The target is the pilus assembly protein HicB.

Target sequence: MVERLFLLRQWGTVIVPYSYFKEMDMKVTVIMEKASDGYYSCFVEEDLPGFGLAGYGDTAESAKEDMMKAYEEIKEMQAEEGKEVPELEFSYKYDMQSFFNYFSFLNVTKVAELAGINASLMRQYTSGVTTAGQKQYDKIRVAVERISKELSAATF

Starting minibinder: MDRPPPLPPDARPAEVEHALRLQREANPGVPVEDLLAPEGMSPEQRKFWKVHAETNLLRALKRARQ

Predicted starting complex, target first:
């Protein structure tokens, strides 16, 4: 048991008591990415009090589901020990491949056009042949924000 | 436990997770905190490895108590 505390010391040298967070969710960012072998992974970027949170799967959706299952298992274990785990509010930061895998209903070419990204280059990003820089991610963020606003304003 | 093959210095975070998964599969019953990280990892790659290892540690501890 003492040997396993080594990882806990690496995880968080600062532990915030749960009572500090009792009345609000802790906001965290999940990093979503694709491996070259077709597996997807996600992990919480922030240091969490006494645990780490990650998942993986064959799709971006299943990687997220695996992480959520891990979170539930950790909560169950901590409850059995009389410990409390903060409630988390998740936000997600995607690479190009995981984004279009998760939001598979989006037309990659049309999103690229809206973002001002060459369609052939965009398909290189989504296939993993070429890695996009921050400037290209900024263009996608702006395009997605616009799409979201227009969809939210639409009615039937 | 065998040291995993080195990762290239420019390995993507998802490639790092794949290596961790392979290491877990090759070493059943070994606690994830005892798994050896590949050499040559950047600080970002080590963060990725650490978070996945921490997650798997707690899941393994939970299963060991059943």
């Amino acid at each position: 048991m003492v040997e396993r505390l080594f990882l806990l010391r690496q995880w968080g040298t600062v532990i915030v008591p749960y009572s500090y967070f009792k009345e609000m969710d802790m906001k965290v960012t999940v990093i979503m990415e694709k491996a070259s072998d077709g597996y997807y992974s996600c992990f919480v970027e922030e240091d969490l009090p006494g645990f780490g949170l990650a998942g993986y799967g064959d799709t971006a959706e299943s990687a997220k589901e695996d992480m959520m299952k891990a979170y539930e298992e950790i909560k169950e274990m901590q409850a059995e020990e009389g410990k409390e785990v903060p409630e988390l509010e998740f936000s997600y930061k995607y690479d190009m491949q995981s984004f279009f895998n998760y939001f598979s209903f989006l037309n990659v070419t049309k999103v690229a056009e809206l973002a001002g990204i060459n369609a052939s280059l965009m398909r290189q990003y989504t296939s993993g042949v070429t890695t996009a820089g921050q400037k290209q991610y900024d263009k996608i963020r702006v395009a997605v924000e616009r799409i979201s606003k227009e969809l939210s304003a639409a009615t039937f | 436990m065998d040291r995993p093959p080195p990762l290239p210095p420019d390995a993507r975070p998802a490639e790092v997770e794949h290596a961790l998964r392979l290491q877990r599969e090759a070493n059943p019953g070994v606690p994830v905190e005892d798994l050896l990280a590949p050499e040559g990892m950047s600080p970002e790659q080590r963060k990725f490895w650490k978070v996945h290892a921490e997650t798997n540690l707690l899941r393994a501890l939970k299963r060991a108590r059943q």

All structures and binding effects here are computed predictions, with no experimental measurement behind them.

Design 1 puts E15->L + E54->K into the starting binder, the first template. The predicted change in binding is a decrease. Binder E15 hydrogen-bonds to target S36, which a leucine side chain cannot do, while binder E54 only grazes target F51 and G52. The variant has no reliable bound position, and the two effects cannot be separated.

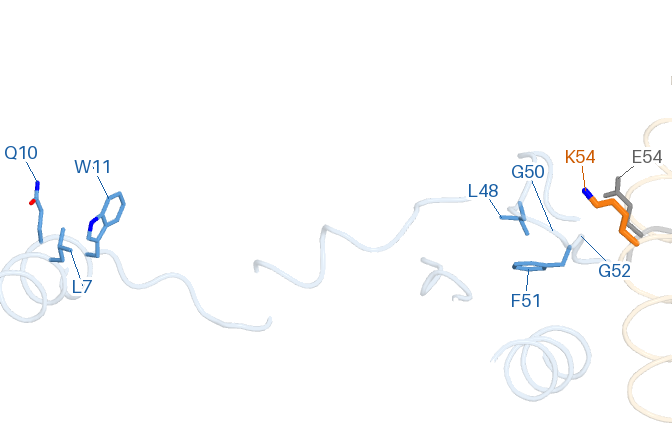
Binder E54->K near target G50, F51 and G52, with the old side chain gray, the new one orange and target residues blue. In every panel, a dashed line is a polar contact in that particular model; the text goes by what most predictions agree on, which may be fewer bonds.

Design 2, the E33->V + R59->N variant, is predicted to bind less avidly than the template. Binder E33 sits in a loop without lasting target contact. In helix 2, binder R59 forms salt bridges with target D66 and E73, which neutral asparagine cannot keep. The new complex is too uncertain to show which swap matters.

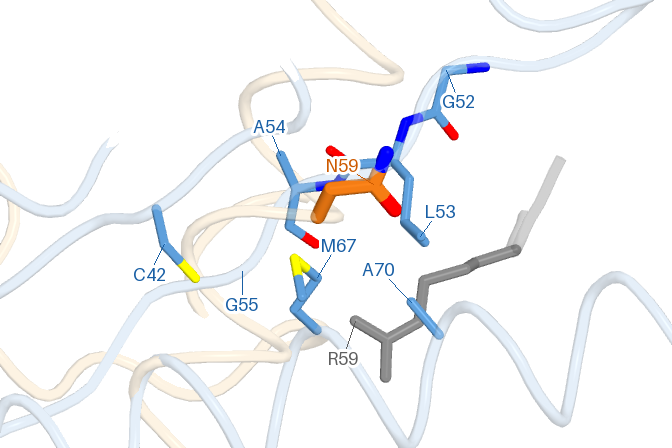
Binder R59->N, overlaid on the template's pose, near target L53, A54 and A70.

For design 3, R59->F + K62->W, the computed verdict is reduced binding. Aromatic rings replace two positive side chains facing target D66, E73 and E76. They may suit this acidic patch poorly, but no dependable model of the complex confirms that.

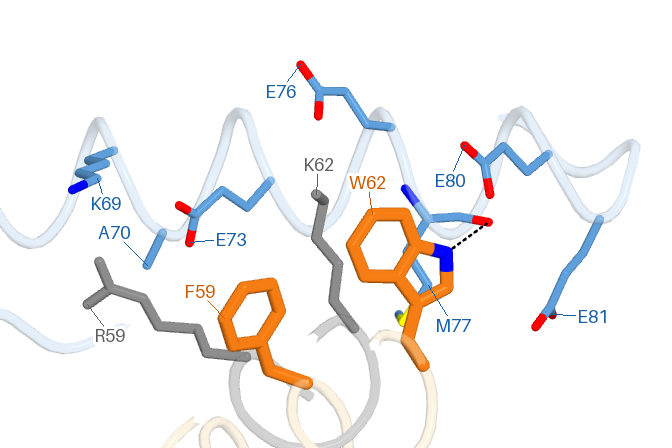
Binder R59->F + K62->W beside target A70, E73, E76 and M77.

With E54->Y alone, in design 4, predicted binding worsens. The helix 2 glutamate only brushes target F51 and G52, and the tyrosine variant cannot be placed reliably, so the contacts offer no explanation.

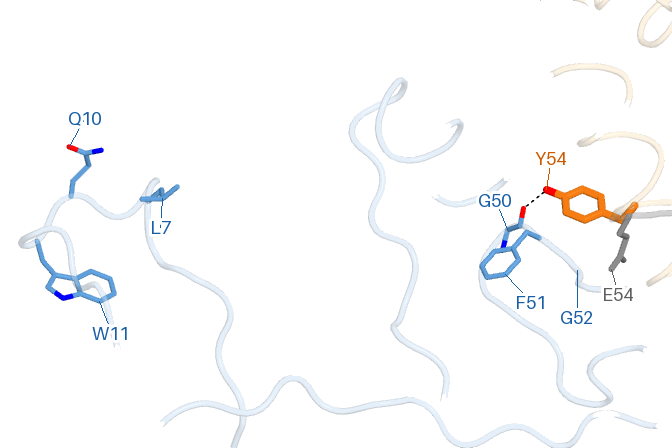
Binder E54->Y near target W11, F51 and G52.

Design 5, E17->A + H18->S, is predicted to stabilize the complex. In helix 1, binder E17 rests on target Y56 and binder H18 grazes target D37; neither smaller replacement holds a contact. The binder shifts, and its R65 now lies against target E81. Trimming this face may let it settle better. Both swaps enter the template.

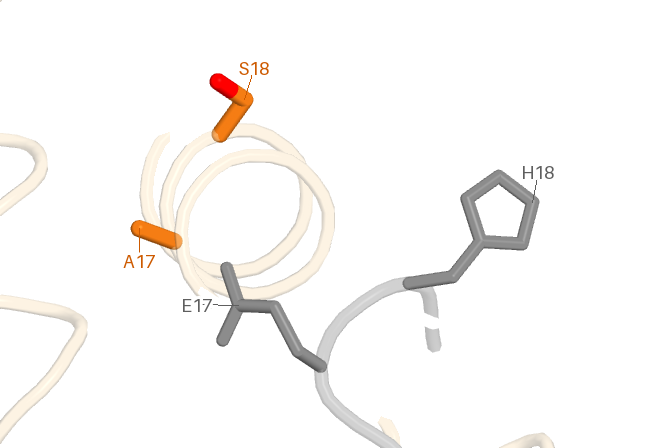
Binder E17->A + H18->S, with the old binder overlaid on the new pose and no target residue near enough to draw.

If F48->V + K62->H is applied, as in design 6, binding is expected to go up. Binder V48 keeps the contact with target F43 but gives up target S41. Binder H62 stays against target E73 and M77, with a hydrogen bond replacing the salt bridge to target E76. Binder H52 and E54 gain hydrogen bonds to target Y56 and the G52 backbone respectively, though some packing is lost elsewhere. Neither swap can be credited alone, and both carry forward.

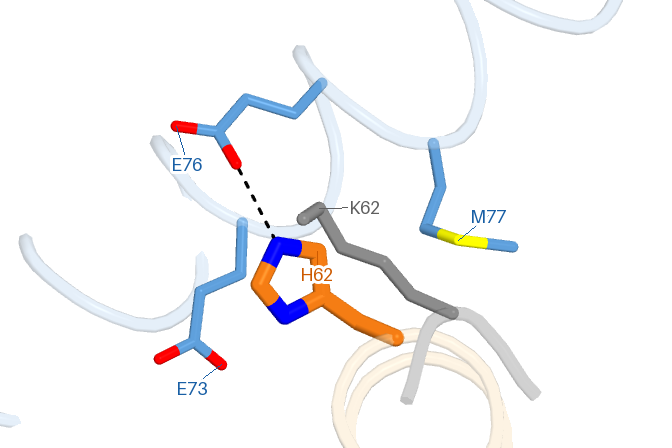
Binder K62->H beside target E73, E76 and M77.

Design 7 is D2->K, and the predicted change in binding is a large increase. Neither residue holds onto the target from this N-terminal loop. The binder shifts, however, so that its R12 forms a salt bridge with target E33 and its P13 meets target E33 and F43. Reversing the charge may favor this acidic surface at long range. K2 joins the template.

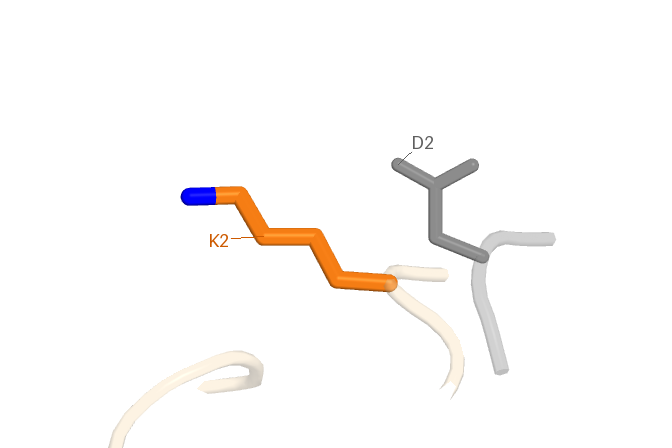
Binder D2->K, with the old binder overlaid on the new pose and no target residue within drawing range.

Design 8, the E15->W variant, is expected to bind less avidly than the template. Binder E15 fits against target A35 and S36, hydrogen-bonding to both the backbone and side chain of the serine. Tryptophan keeps none of this, and the shifted binder loses the new R12 and P13 contacts. The glutamate appears to hold the start of helix 1 in place.

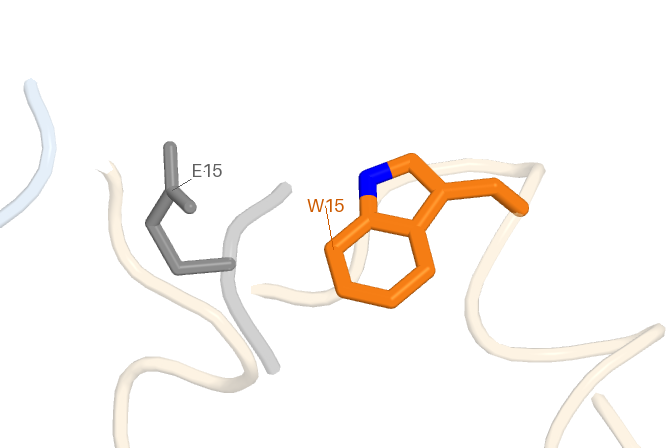
Binder E15->W, with the old binder superposed on the new pose and no target residue close enough to show.

The computed verdict on design 9, E54->R, is sharply reduced binding. In this template, binder E54 hydrogen-bonds to the backbone of target G52, which arginine merely skims. The binder moves, bringing its P6 onto target Y39 and Y56 but losing the same R12 and P13 contacts. Together with the lysine and tyrosine designs, this suggests a preference for a carboxylate here.

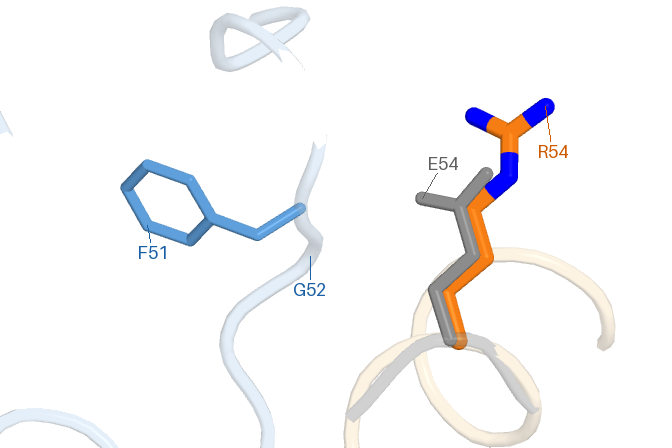
Binder E54->R beside target F51 and G52.

With R21->Y + L58->Y, in design 10, predicted binding worsens greatly. Binder Y58 retains leucine's packing against target F51 and I74, adds target M77 and hydrogen-bonds to target Q78. Binder Y21, though, loses arginine's salt bridge to target D37 and its contact with target Y39. The R12 and P13 contacts with target E33 also go, so losses around helix 1 may outweigh the gains.

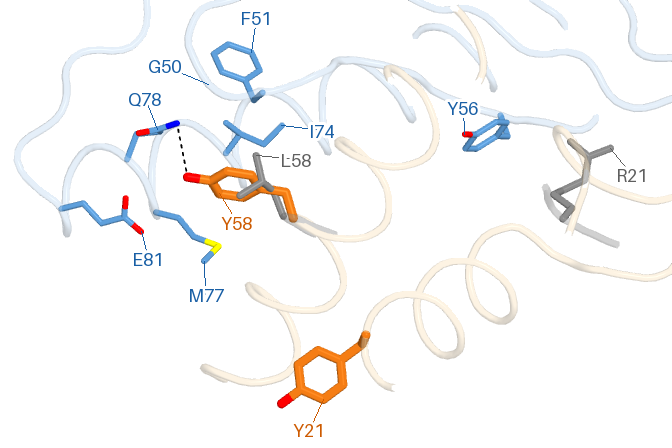
Binder R21->Y + L58->Y with target F51, Y56, I74, M77 and Q78.

Design 11, P13->K, destabilizes the modelled complex. Proline, well suited to the first turn of a helix, sits against target E33 and F43. Lysine finds no lasting partner, the binder shifts, and its R12 and A14 let go of target E33. Added positive charge seems no substitute for that local fit.

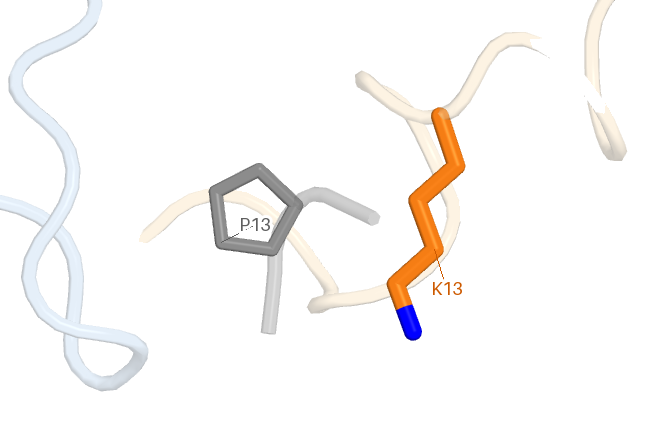
Binder P13->K, with the old binder overlaid on the new pose and no target residue near enough to appear.

If R12->W + R59->Y is applied, in design 12, binding is predicted to drop steeply. From its loop, binder R12 pairs with target E33 and D95 and hydrogen-bonds to the target K34 backbone, while binder R59 pairs with target D66 and E73. Aromatic residues cannot form these salt bridges, but without a trustworthy complex, each swap's share is unknown.

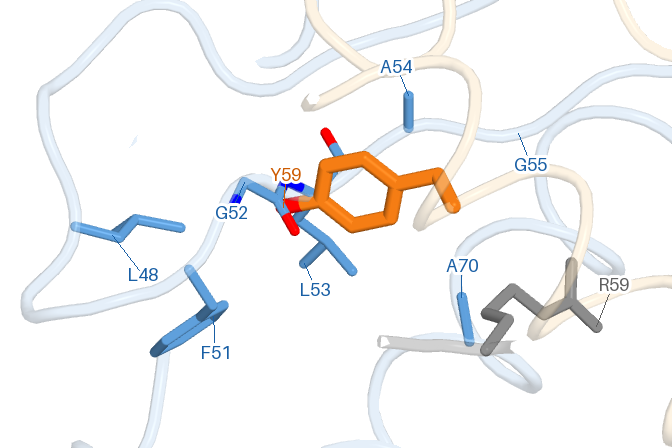
Binder R59->Y, overlaid on the template's pose, near target L53, A54 and A70.

Design 13 is R59->D, with essentially no predicted change in binding. Aspartate gives up both salt bridges and sits near the like charge of target E73. It also removes arginine's closeness to positive target K69, which may partly compensate, although the contacts do not fully explain the tie. Those bridges look dispensable here, so the earlier paired swaps cannot be blamed simply on their loss. The template keeps R59.

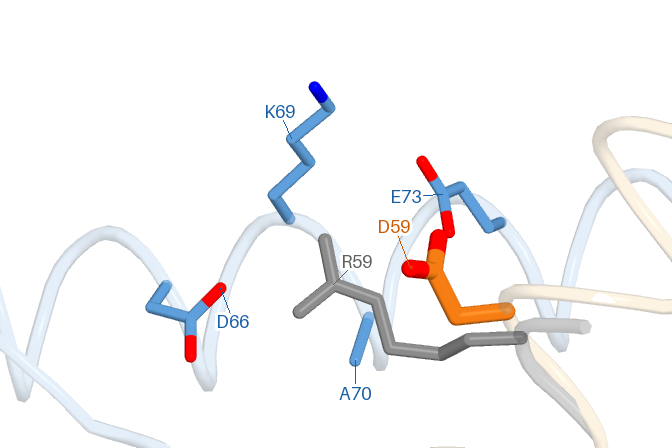
Binder R59->D among target D66, K69, A70 and E73.

Design 14, the L20->Y + V51->L variant, is predicted to bind more avidly than the template. Binder Y20 lies against target Y56, which leucine hardly reaches, and binder R24 gains a hydrogen bond to that tyrosine as binder H52 leaves it. Binder L51 stays on target F43, though positions 51 and 54 lose their respective packing and hydrogen bond with target G52. Aromatic packing plausibly helps, but neither swap is tested alone. Both enter the template.

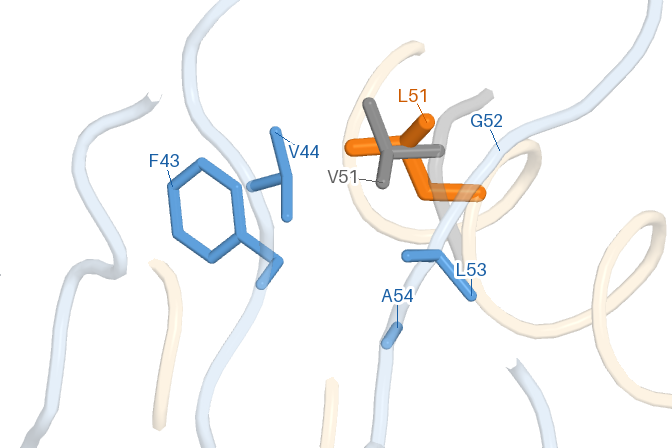
Binder V51->L near target F43, G52 and L53.

For design 15, S18->H + H62->K, the computed verdict is much reduced binding. Both swaps restore starting residues and look reasonable locally: binder H18 keeps the hydrogen bond to target D37, and binder K62 regains its salt bridge to target E76. The cost may lie elsewhere, since binder Y20 comes off target Y56 and binder H52 off target G55.

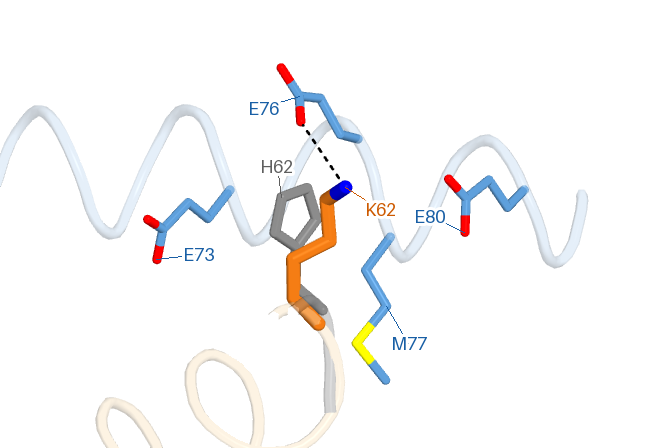
Binder H62->K beside target E73, E76, M77 and E80.

With L51->V + H62->R, in design 16, predicted binding holds. Binder V51 touches target G52 and L53 as well as F43, and binder R62 turns the hydrogen bond with target E76 into a salt bridge. Binder K47 loses its bridge to target D47, so gains and losses may cancel. The template is unchanged.

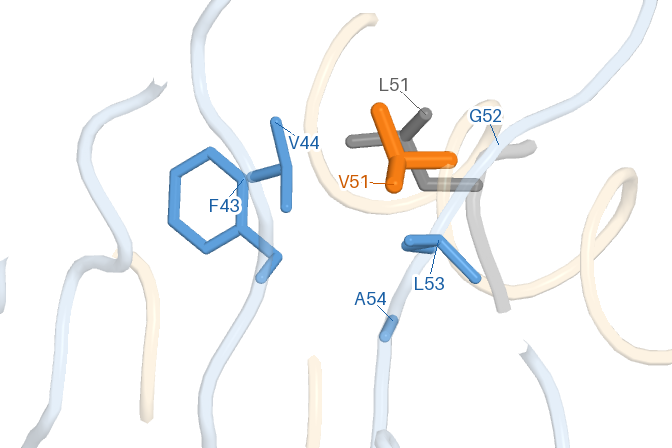
Binder L51->V near target F43, G52 and L53.

Design 17, E15->L + L51->E, is expected to destabilize the complex severely. One swap removes the side chain that hydrogen-bonds to target S36, and the other puts a charge where leucine covers target F43. Either could be costly, but no reliable bound arrangement emerges to tell them apart.

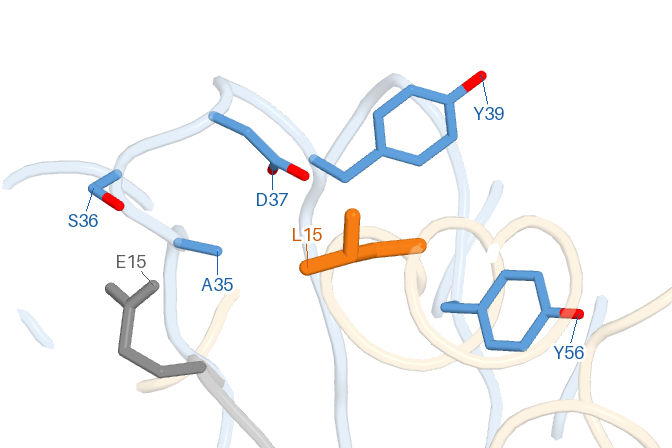
Binder E15->L, overlaid on the template's pose, near target A35, S36 and D37.

If R24->M + R63->Y is applied, in design 18, predicted binding falls a long way. Binder M24 cannot keep arginine's hydrogen bond to target Y56, and binder Y20 loses that ring too. Binder Y63 exchanges a salt bridge with target E73 for a hydrogen bond and packing. The weaker hold on target Y56 and the lost positive charge may both contribute.

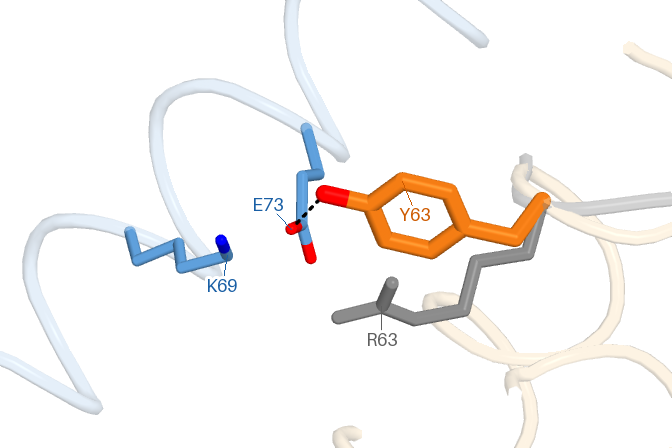
Binder R63->Y beside target K69 and E73.

Design 19 is H52->M + T55->F, and the predicted change in binding is a large decrease. Binder T55 hydrogen-bonds to the backbone of target G52 and A54, whereas phenylalanine only presses against target A54, G55 and A70. Binder position 52 moves from target A54 and G55 to Y56, and binder P13, Y20 and V48 each lose packing. A bulky ring probably suits this exposed backbone poorly, though its effect is not isolated.

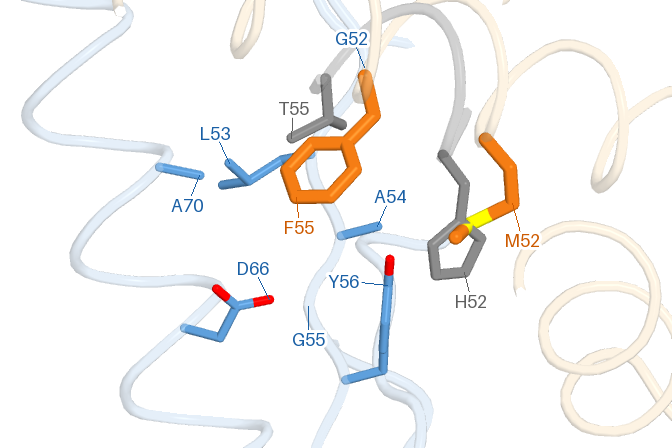
Binder H52->M + T55->F with target G52, A54, G55, Y56 and A70.

The best of the series is design 14, predicted to bind far better than the start, with a confidently modelled interface. It carries D2->K + E17->A + H18->S + L20->Y + F48->V + V51->L + K62->H.

Its sequence: MKRPPPLPPDARPAEVASAYRLQREANPGVPVEDLLAPEGMSPEQRKVWKLHAETNLLRALHRARQ

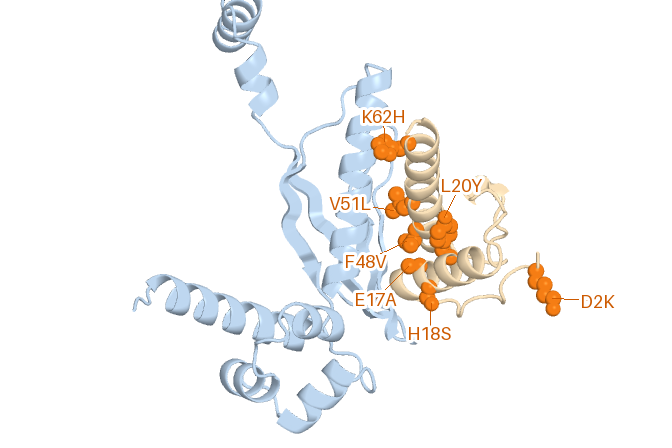
The whole final complex, with the target pale blue, the binder pale orange and side chains that differ from the start as orange spheres.

Against HicB, the predictions favor a binder that grips target residues 33 to 37 with helix 1 and the preceding loop. That takes arginines at binder positions 12 and 21 for salt bridges, proline at 13 for close packing, and a hydrogen-bonding glutamate at 15. They also favor small residues at binder 17 and 18, with an aromatic ring at 20 and a hydrogen-bond donor at 24 to engage target Y56.

On binder helix 2, the favored pattern is aliphatic residues at 48 and 51 over target F43, histidine at 52 and threonine at 55 along the target backbone, glutamate at 54, and leucine at 58 against target F51, I74 and M77. Histidine at binder 62, or possibly arginine, suits the target's acidic helix. Many of these preferences rest on paired swaps.

Positive charge is strongly favored at binder position 2, even without direct contact, but disfavored at 13 and 54, while 59 tolerates a charge reversal. The predictions argue against hydrophobic residues at binder 15 and, less directly, against a charge at 51 or aromatic rings in place of R12, R21 or T55.